# Mutating a nanobody against an anti-sigma factor antagonist

The target is an anti-sigma factor antagonist from unclassified bacteria.

Target sequence: MEFKLEERSQGDVVVLDVRGNLDVQSAPTLKVRLDSLVNFGHQKIVLNLSDVGFIDSTGVGSLIYAQKIINPIKGGLRIIGITPRNLNVFSVMNLTDVFSIMKTEEAAVGSFHRDDSTVH

Starting nanobody, numbered sequentially along the chain: QVQLQESGGGLVQAGGSLRLSCAVSGSVSNIYLTDWYRQAPGKQRELVASLDNFGVTIYADSVKGRFTITRDNAKNTVYLQMNSLKPEDTAVYYCHAVSATGNLFDPPVHYWGQGTQVTVSS

In silico complex, binder last:
Amino acid sequence: MEFKLEERSQGDVVVLDVRGNLDVQSAPTLKVRLDSLVNFGHQKIVLNLSDVGFIDSTGVGSLIYAQKIINPIKGGLRIIGITPRNLNVFSVMNLTDVFSIMKTEEAAVGSFHRDDSTVH
Amino acid sequence: QVQLQESGGGLVQAGGSLRLSCAVSGSVSNIYLTDWYRQAPGKQRELVASLDNFGVTIYADSVKGRFTITRDNAKNTVYLQMNSLKPEDTAVYYCHAVSATGNLFDPPVHYWGQGTQVTVSS
Repeated sequence: MEFKLEERSQGDVVVLDVRGNLDVQSAPTLKVRLDSLVNFGHQKIVLNLSDVGFIDSTGVGSLIYAQKIINPIKGGLRIIGITPRNLNVFSVMNLTDVFSIMKTEEAAVGSFHRDDSTVH
Repeated sequence: QVQLQESGGGLVQAGGSLRLSCAVSGSVSNIYLTDWYRQAPGKQRELVASLDNFGVTIYADSVKGRFTITRDNAKNTVYLQMNSLKPEDTAVYYCHAVSATGNLFDPPVHYWGQGTQVTVSS
């Protein structure tokens, strides 16, 4: 499966569609793309892993880097479409609580639009 | 280090074409992303086109179908073919490259060219 990284916009949220394997060969490309997005002011990023076949520790490292550089007050990184196999990689590494893993793109995009000023 | 030299800008009539070139020199083996950005007077710099080392391209909506980014690996040169130019495309165009090492903790390094002026007259 050829590695591809495609970008879409949902308002001020960037959605990255990842296809192929996320490993030592492809992780630098994902890392530099995420770094470039953040450097140019994008703080709300959804990473769609639904077409990712394999993730290794180098691939996880690129996600940890991306999580680190995003200001959590201004936004965050959301992960959608992770396969059960790849979710197990996160679980074995004790990383399921590190990442915001969500069921749908709609839920992920919506998570950036919470209004905590609403009277309860 | 990495140096970027843009060329090919100039004055062109609306509907015309230009091809921008970005010659990349220096330590080019760790470049994973090469882009074109543009900045019009009084506006923020915006992404125009992007090309990664897997050949995947991304275009701003305003240029889709009119602009094409390509690379000649033998010459270490990235091109922006700009067709059907509009006055709104008038800007300084910047070549941009992003490098990374295998070290997880090292931030990527961003390199910029000096820019080349594109002016589209109506």

Every structure and binding effect here is computed, and none has been measured.

## Trial 1: F54H

When F54H is applied, binding to the target should weaken. In CDR2, F54 rests against target F3, S26 and T29. Histidine keeps F3 and T29 and adds a hydrogen bond to T29, but loses S26. That bond apparently cannot make up for a smaller, more polar ring. The starting nanobody remains the working design.

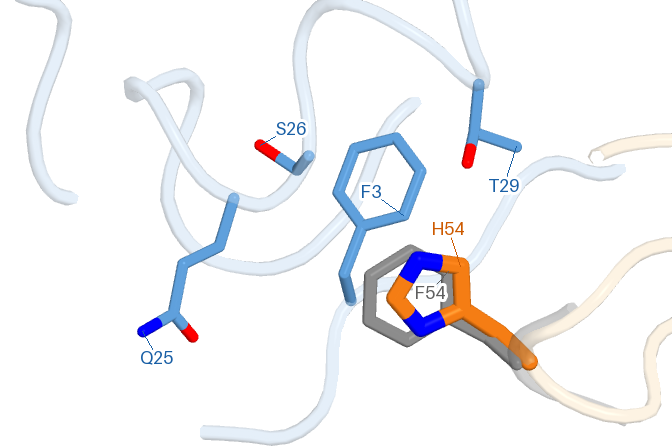
F54H beside target F3, S26 and T29, with the old side chain gray, the new one orange and target residues blue. Here and below, any dashes link polar atoms that lie close in one sampled model; the text follows the consensus of the predictions, so the two can differ.

## Trial 2: L104F

With L104F, the predicted association with the target improves. In CDR3, L104 touches target G61 and makes a backbone hydrogen bond to target K31. Phenylalanine keeps both and also packs against target A27, P28, K31, T58 and S62. Glycine leaves a helix surface open, which may suit a broad, flat ring. L104F enters the working design.

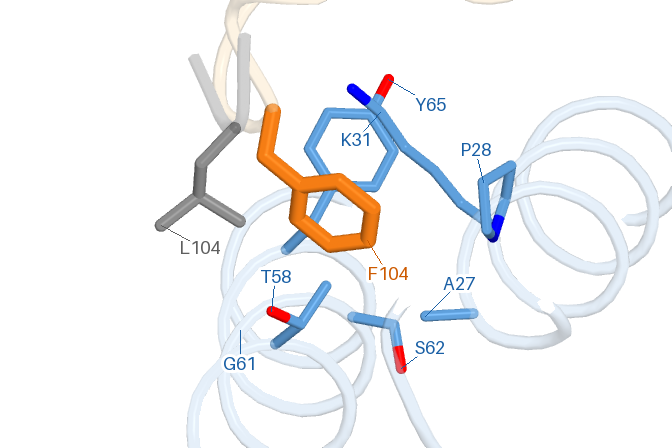
L104F among target A27, P28, K31, T58, G61 and S62.

## Trial 3: S99F and F104D

Following S99F and F104D, the complex is predicted to be far less stable. Binder S99 only grazes target V32, whereas F104 covers the patch around target G61. The variant cannot be placed reliably, so its contacts are unknown. Aspartate may be costly to bury, or the new ring at 99 may crowd the interface. Neither mutation is kept.

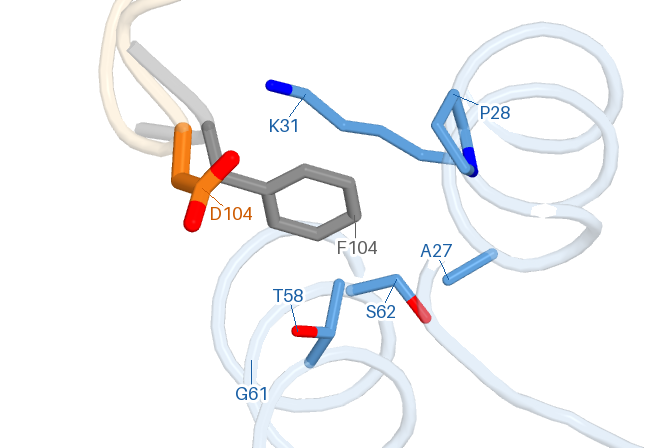
F104D with target P28, K31, G61 and S62.

## Trial 4: F104E and P107F

Versus the working design, the F104E and P107F variant is expected to bind far worse. Acid again replaces the ring beside target G61, while CDR3 loses a proline that brushes target Y65. No dependable binding geometry emerges. The charge is a plausible cause, but so is losing proline's restraint on the loop. Both mutations are dropped.

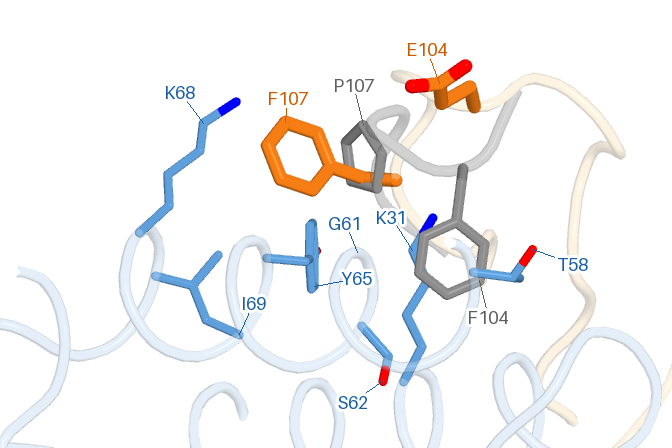
F104E and P107F laid onto the earlier design's pose, near target K31, G61 and Y65.

## Trial 5: H110K

Predicted binding after H110K is far worse than that of the working design. In CDR3, H110 hydrogen-bonds to target D35 and lies against target S36. Lysine might look like a natural partner for aspartate, yet the variant has no convincing fit. A flexible chain perhaps cannot supply the combined packing and hydrogen bonding of a ring. H110K is discarded.

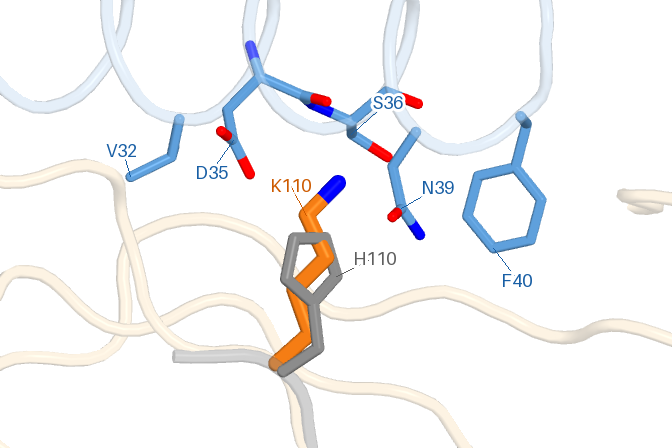
H110K laid onto the earlier design's pose, near target D35, S36 and N39.

## Trial 6: V56S

When V56S is applied, the hold on the target should strengthen. In CDR2, V56 leans on target K4, while serine instead hydrogen-bonds to the backbone of target L5. A small hydroxyl side chain probably suits this exposed piece of strand.

Elsewhere, binder L33 regains a contact with target V32 that disappears with L104F, and binder I58 reaches target R33. Binder F104 gives up its packing against target A27, P28 and K31. V56S is carried forward.

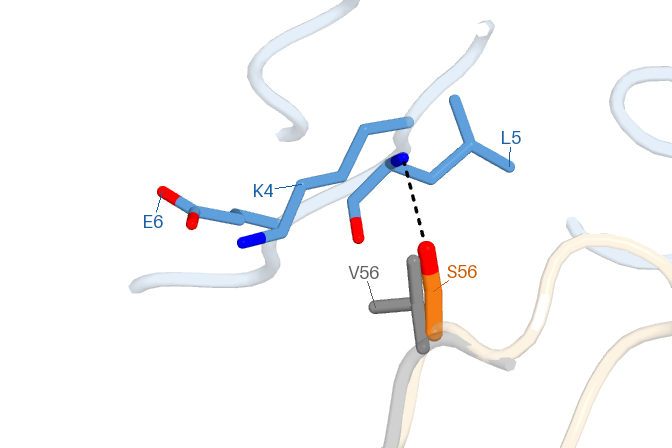
V56S beside target K4, L5 and E6.

## Trial 7: S56T

With S56T, the modelled association seems to hold. Threonine loses the bond to the target's L5 backbone and settles against K4, as the similarly branched valine does. The contacts do not explain why this costs so little. The working design keeps serine.

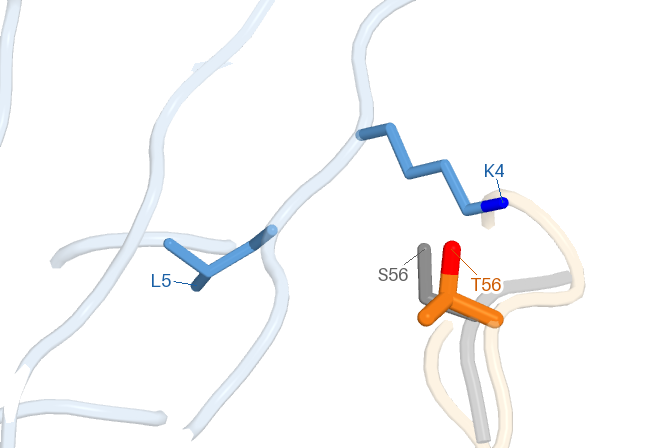
S56T beside target K4 and L5.

## Trial 8: D106N

Following D106N, the computed complex is about equally stable. Both residues make a backbone hydrogen bond from CDR3 to target K31, so the negative charge appears to matter little despite the nearby lysine. D106 stays.

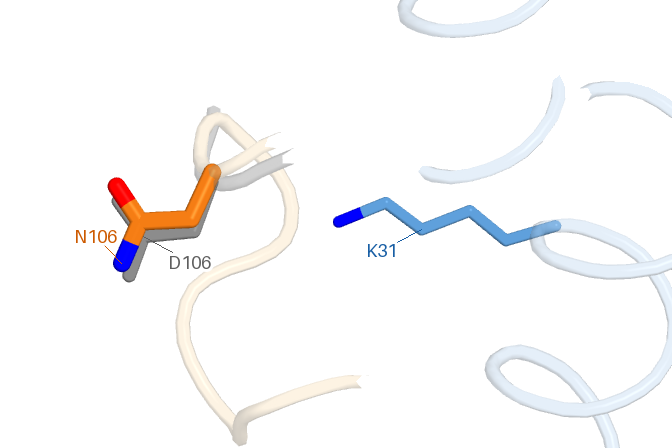
D106N next to target K31.

## Trial 9: D52F

Versus the working design, D52F is predicted to bind far worse. In CDR2, D52 sits against target T29, and the variant yields no trustworthy interface. A bulky ring may not fit there, or the loop may depend on aspartate for its shape. The mutation is dropped.

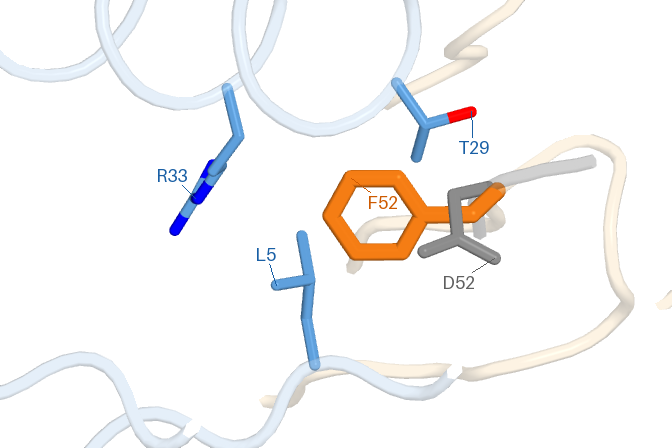
D52F with target L5, T29 and R33.

## Trial 10: S50P

Expected binding after S50P is far worse than that of the working design. At the start of CDR2, S50 hydrogen-bonds to target R33. With proline, the nanobody's placement becomes uncertain. Proline removes the hydroxyl, but it also restricts the backbone and lacks an amide hydrogen, which could distort the binder's strand. S50 stays.

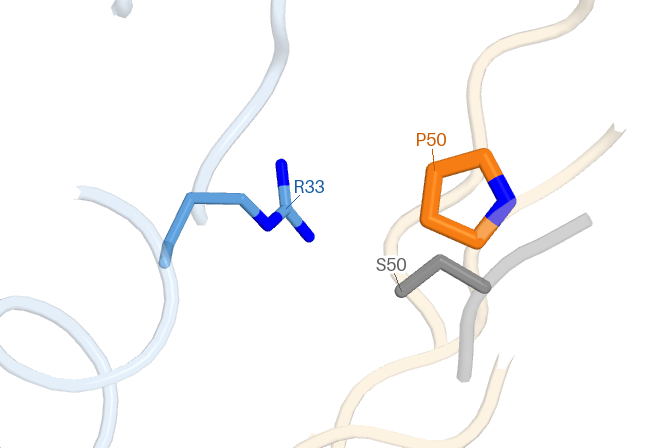
S50P next to target R33.

## Trial 11: Y32K and H110Y

When Y32K and H110Y are applied, binding should strengthen. In CDR1, K32 touches target P28, T29 and V32, just as tyrosine does. Binder Y110 keeps histidine's hydrogen bond to target D35 and its packing against S36, while adding contact with N39 and hydrogen bonds to the backbone of D35 and S36.

Binder H96 also gains target F40, and binder F104 picks up target S62. Binder N103 loses its backbone bond to target K31, and binder P108 leaves target Y65. The richer contacts at 110 are suggestive, but neither mutation is tested alone. Both join the working design.

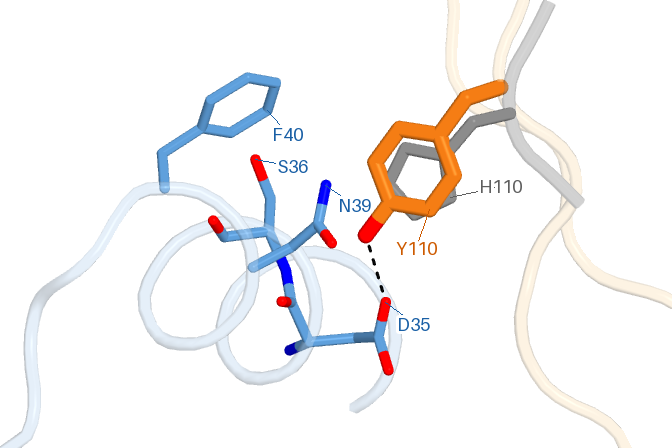
H110Y with target D35, S36, N39 and F40.

## Trial 12: F54N

With F54N, the predicted association deteriorates sharply. The ring covering target F3, S26 and T29 is gone, and no reliable arrangement of the complex remains. Together with F54H, this suggests that the patch favors a nonpolar aromatic surface, which histidine partly mimics and asparagine does not. F54 is retained.

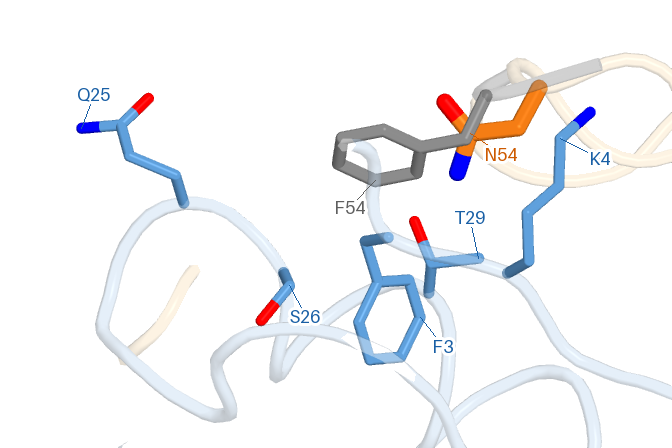
F54N beside target F3, S26 and T29.

## Trial 13: S50G

Following S50G, the modelled complex is about as stable as before. Glycine loses serine's hydrogen bond and hardly reaches target R33, but the binder's own D35 now forms a salt bridge with that arginine, which may compensate. Binder Y110 loses its contacts with target S36.

Since the hydroxyl looks dispensable, the S50P result more likely reflects proline's backbone constraints. The working design keeps S50.

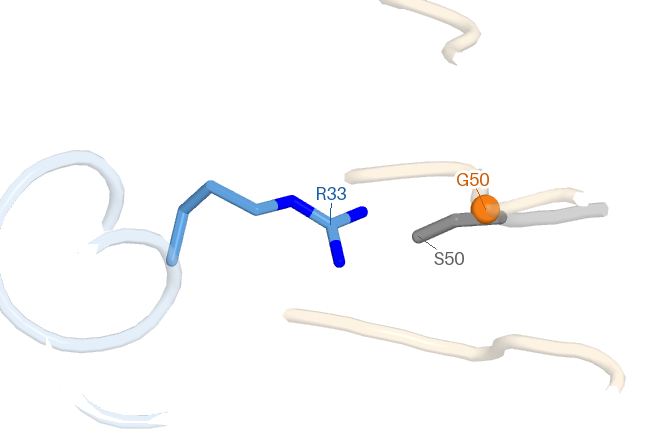
S50G next to target R33.

## Trial 14: S56T and F104Y

Versus the working design, the S56T and F104Y variant is computed to bind far worse. T56 loses the hydrogen bond to target L5 and only skims K4 and L5. Y104 still touches target G61, but loses S62 and both the packing and the backbone bond with K31.

Binder N103 regains its bond to target K31 and binder P107 and P108 meet target Y65, while binder H96 leaves target F40. S56T alone is about neutral in an earlier background, so suspicion falls on tyrosine's extra hydroxyl, though a combined effect is possible. Neither mutation is kept.

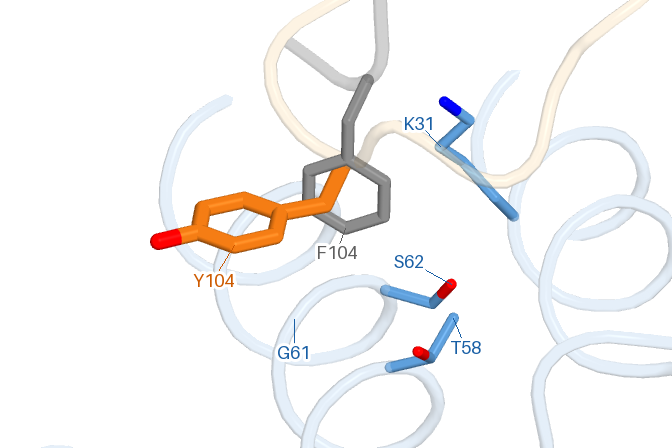
F104Y with target K31, T58, G61 and S62.

## Trial 15: F104H and Y110T

Predicted binding after F104H and Y110T is worse than that of the working design. H104 retains target G61 and the backbone bond to K31, but no longer packs against K31 or S62. T110 makes no lasting contact, giving up target D35, S36 and N39, and binder H96 loses target F40. Both smaller side chains cover less of the target, so either could contribute. The pair is dropped.

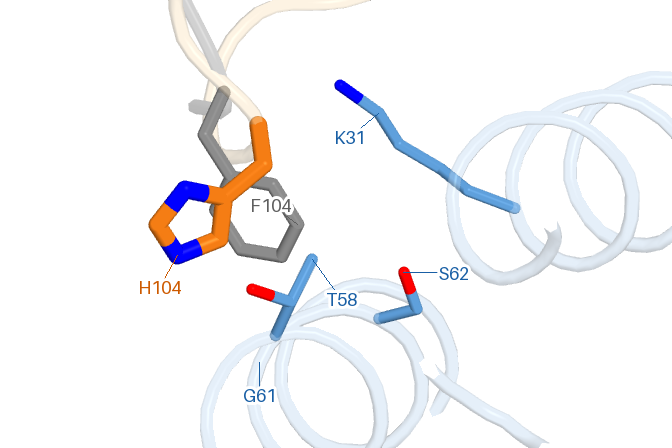
F104H with target K31, T58, G61 and S62.

## Trial 16: D52M and H96Y

When D52M and H96Y are applied, binding should weaken greatly. Beforehand, binder D52 touches target T29 and binder H96 touches target F40. The variant's contacts cannot be assigned with confidence. Both replacements are larger, so crowding is plausible and would agree with D52F, but their effects cannot be separated. Neither is adopted.

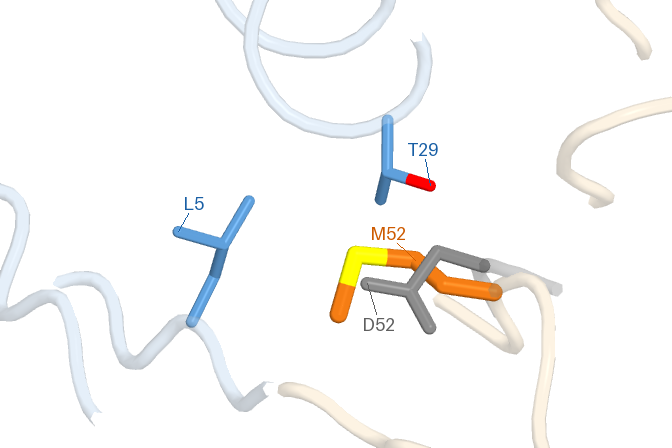
D52M beside target L5 and T29.

## The final design: Y32K, V56S, L104F and H110Y

The best design carries these four mutations. It is predicted to bind far better than the starting nanobody, and its interface is modelled with confidence.

Final sequence: QVQLQESGGGLVQAGGSLRLSCAVSGSVSNIKLTDWYRQAPGKQRELVASLDNFGSTIYADSVKGRFTITRDNAKNTVYLQMNSLKPEDTAVYYCHAVSATGNFFDPPVYYWGQGTQVTVSS

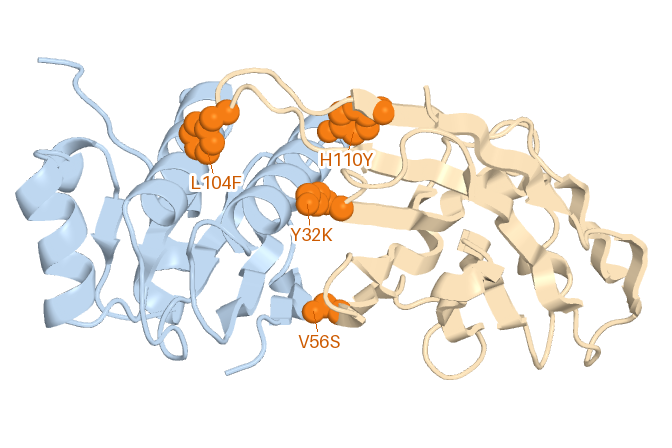
The whole final complex, with the target pale blue, the binder pale orange and the side chains that differ from the start as orange spheres.

## What this target wants from a binder

The predictions favor a binder that follows the target's helix from S26 to F40 and reaches the surfaces on either side. They prefer phenylalanine at binder 54, against target F3, S26 and T29, and at binder 104, against target K31, G61 and S62. At binder 110 they favor a hydrogen-bonding ring facing target D35 and S36, with tyrosine doing best when paired with binder K32. At binder 56, serine reaches the backbone of target L5, although threonine alone fares about as well.

Binder L33, Y37, N53, I58, V98, P108 and W112 also contact the target, but their preferences are untested. S50G and D106N appear to be tolerated.

The predictions argue against proline at binder 50, bulk at 52, smaller polar residues at 54 and lysine at 110. Acidic or more polar replacements for F104 also look unfavorable, though each appears only alongside a second mutation.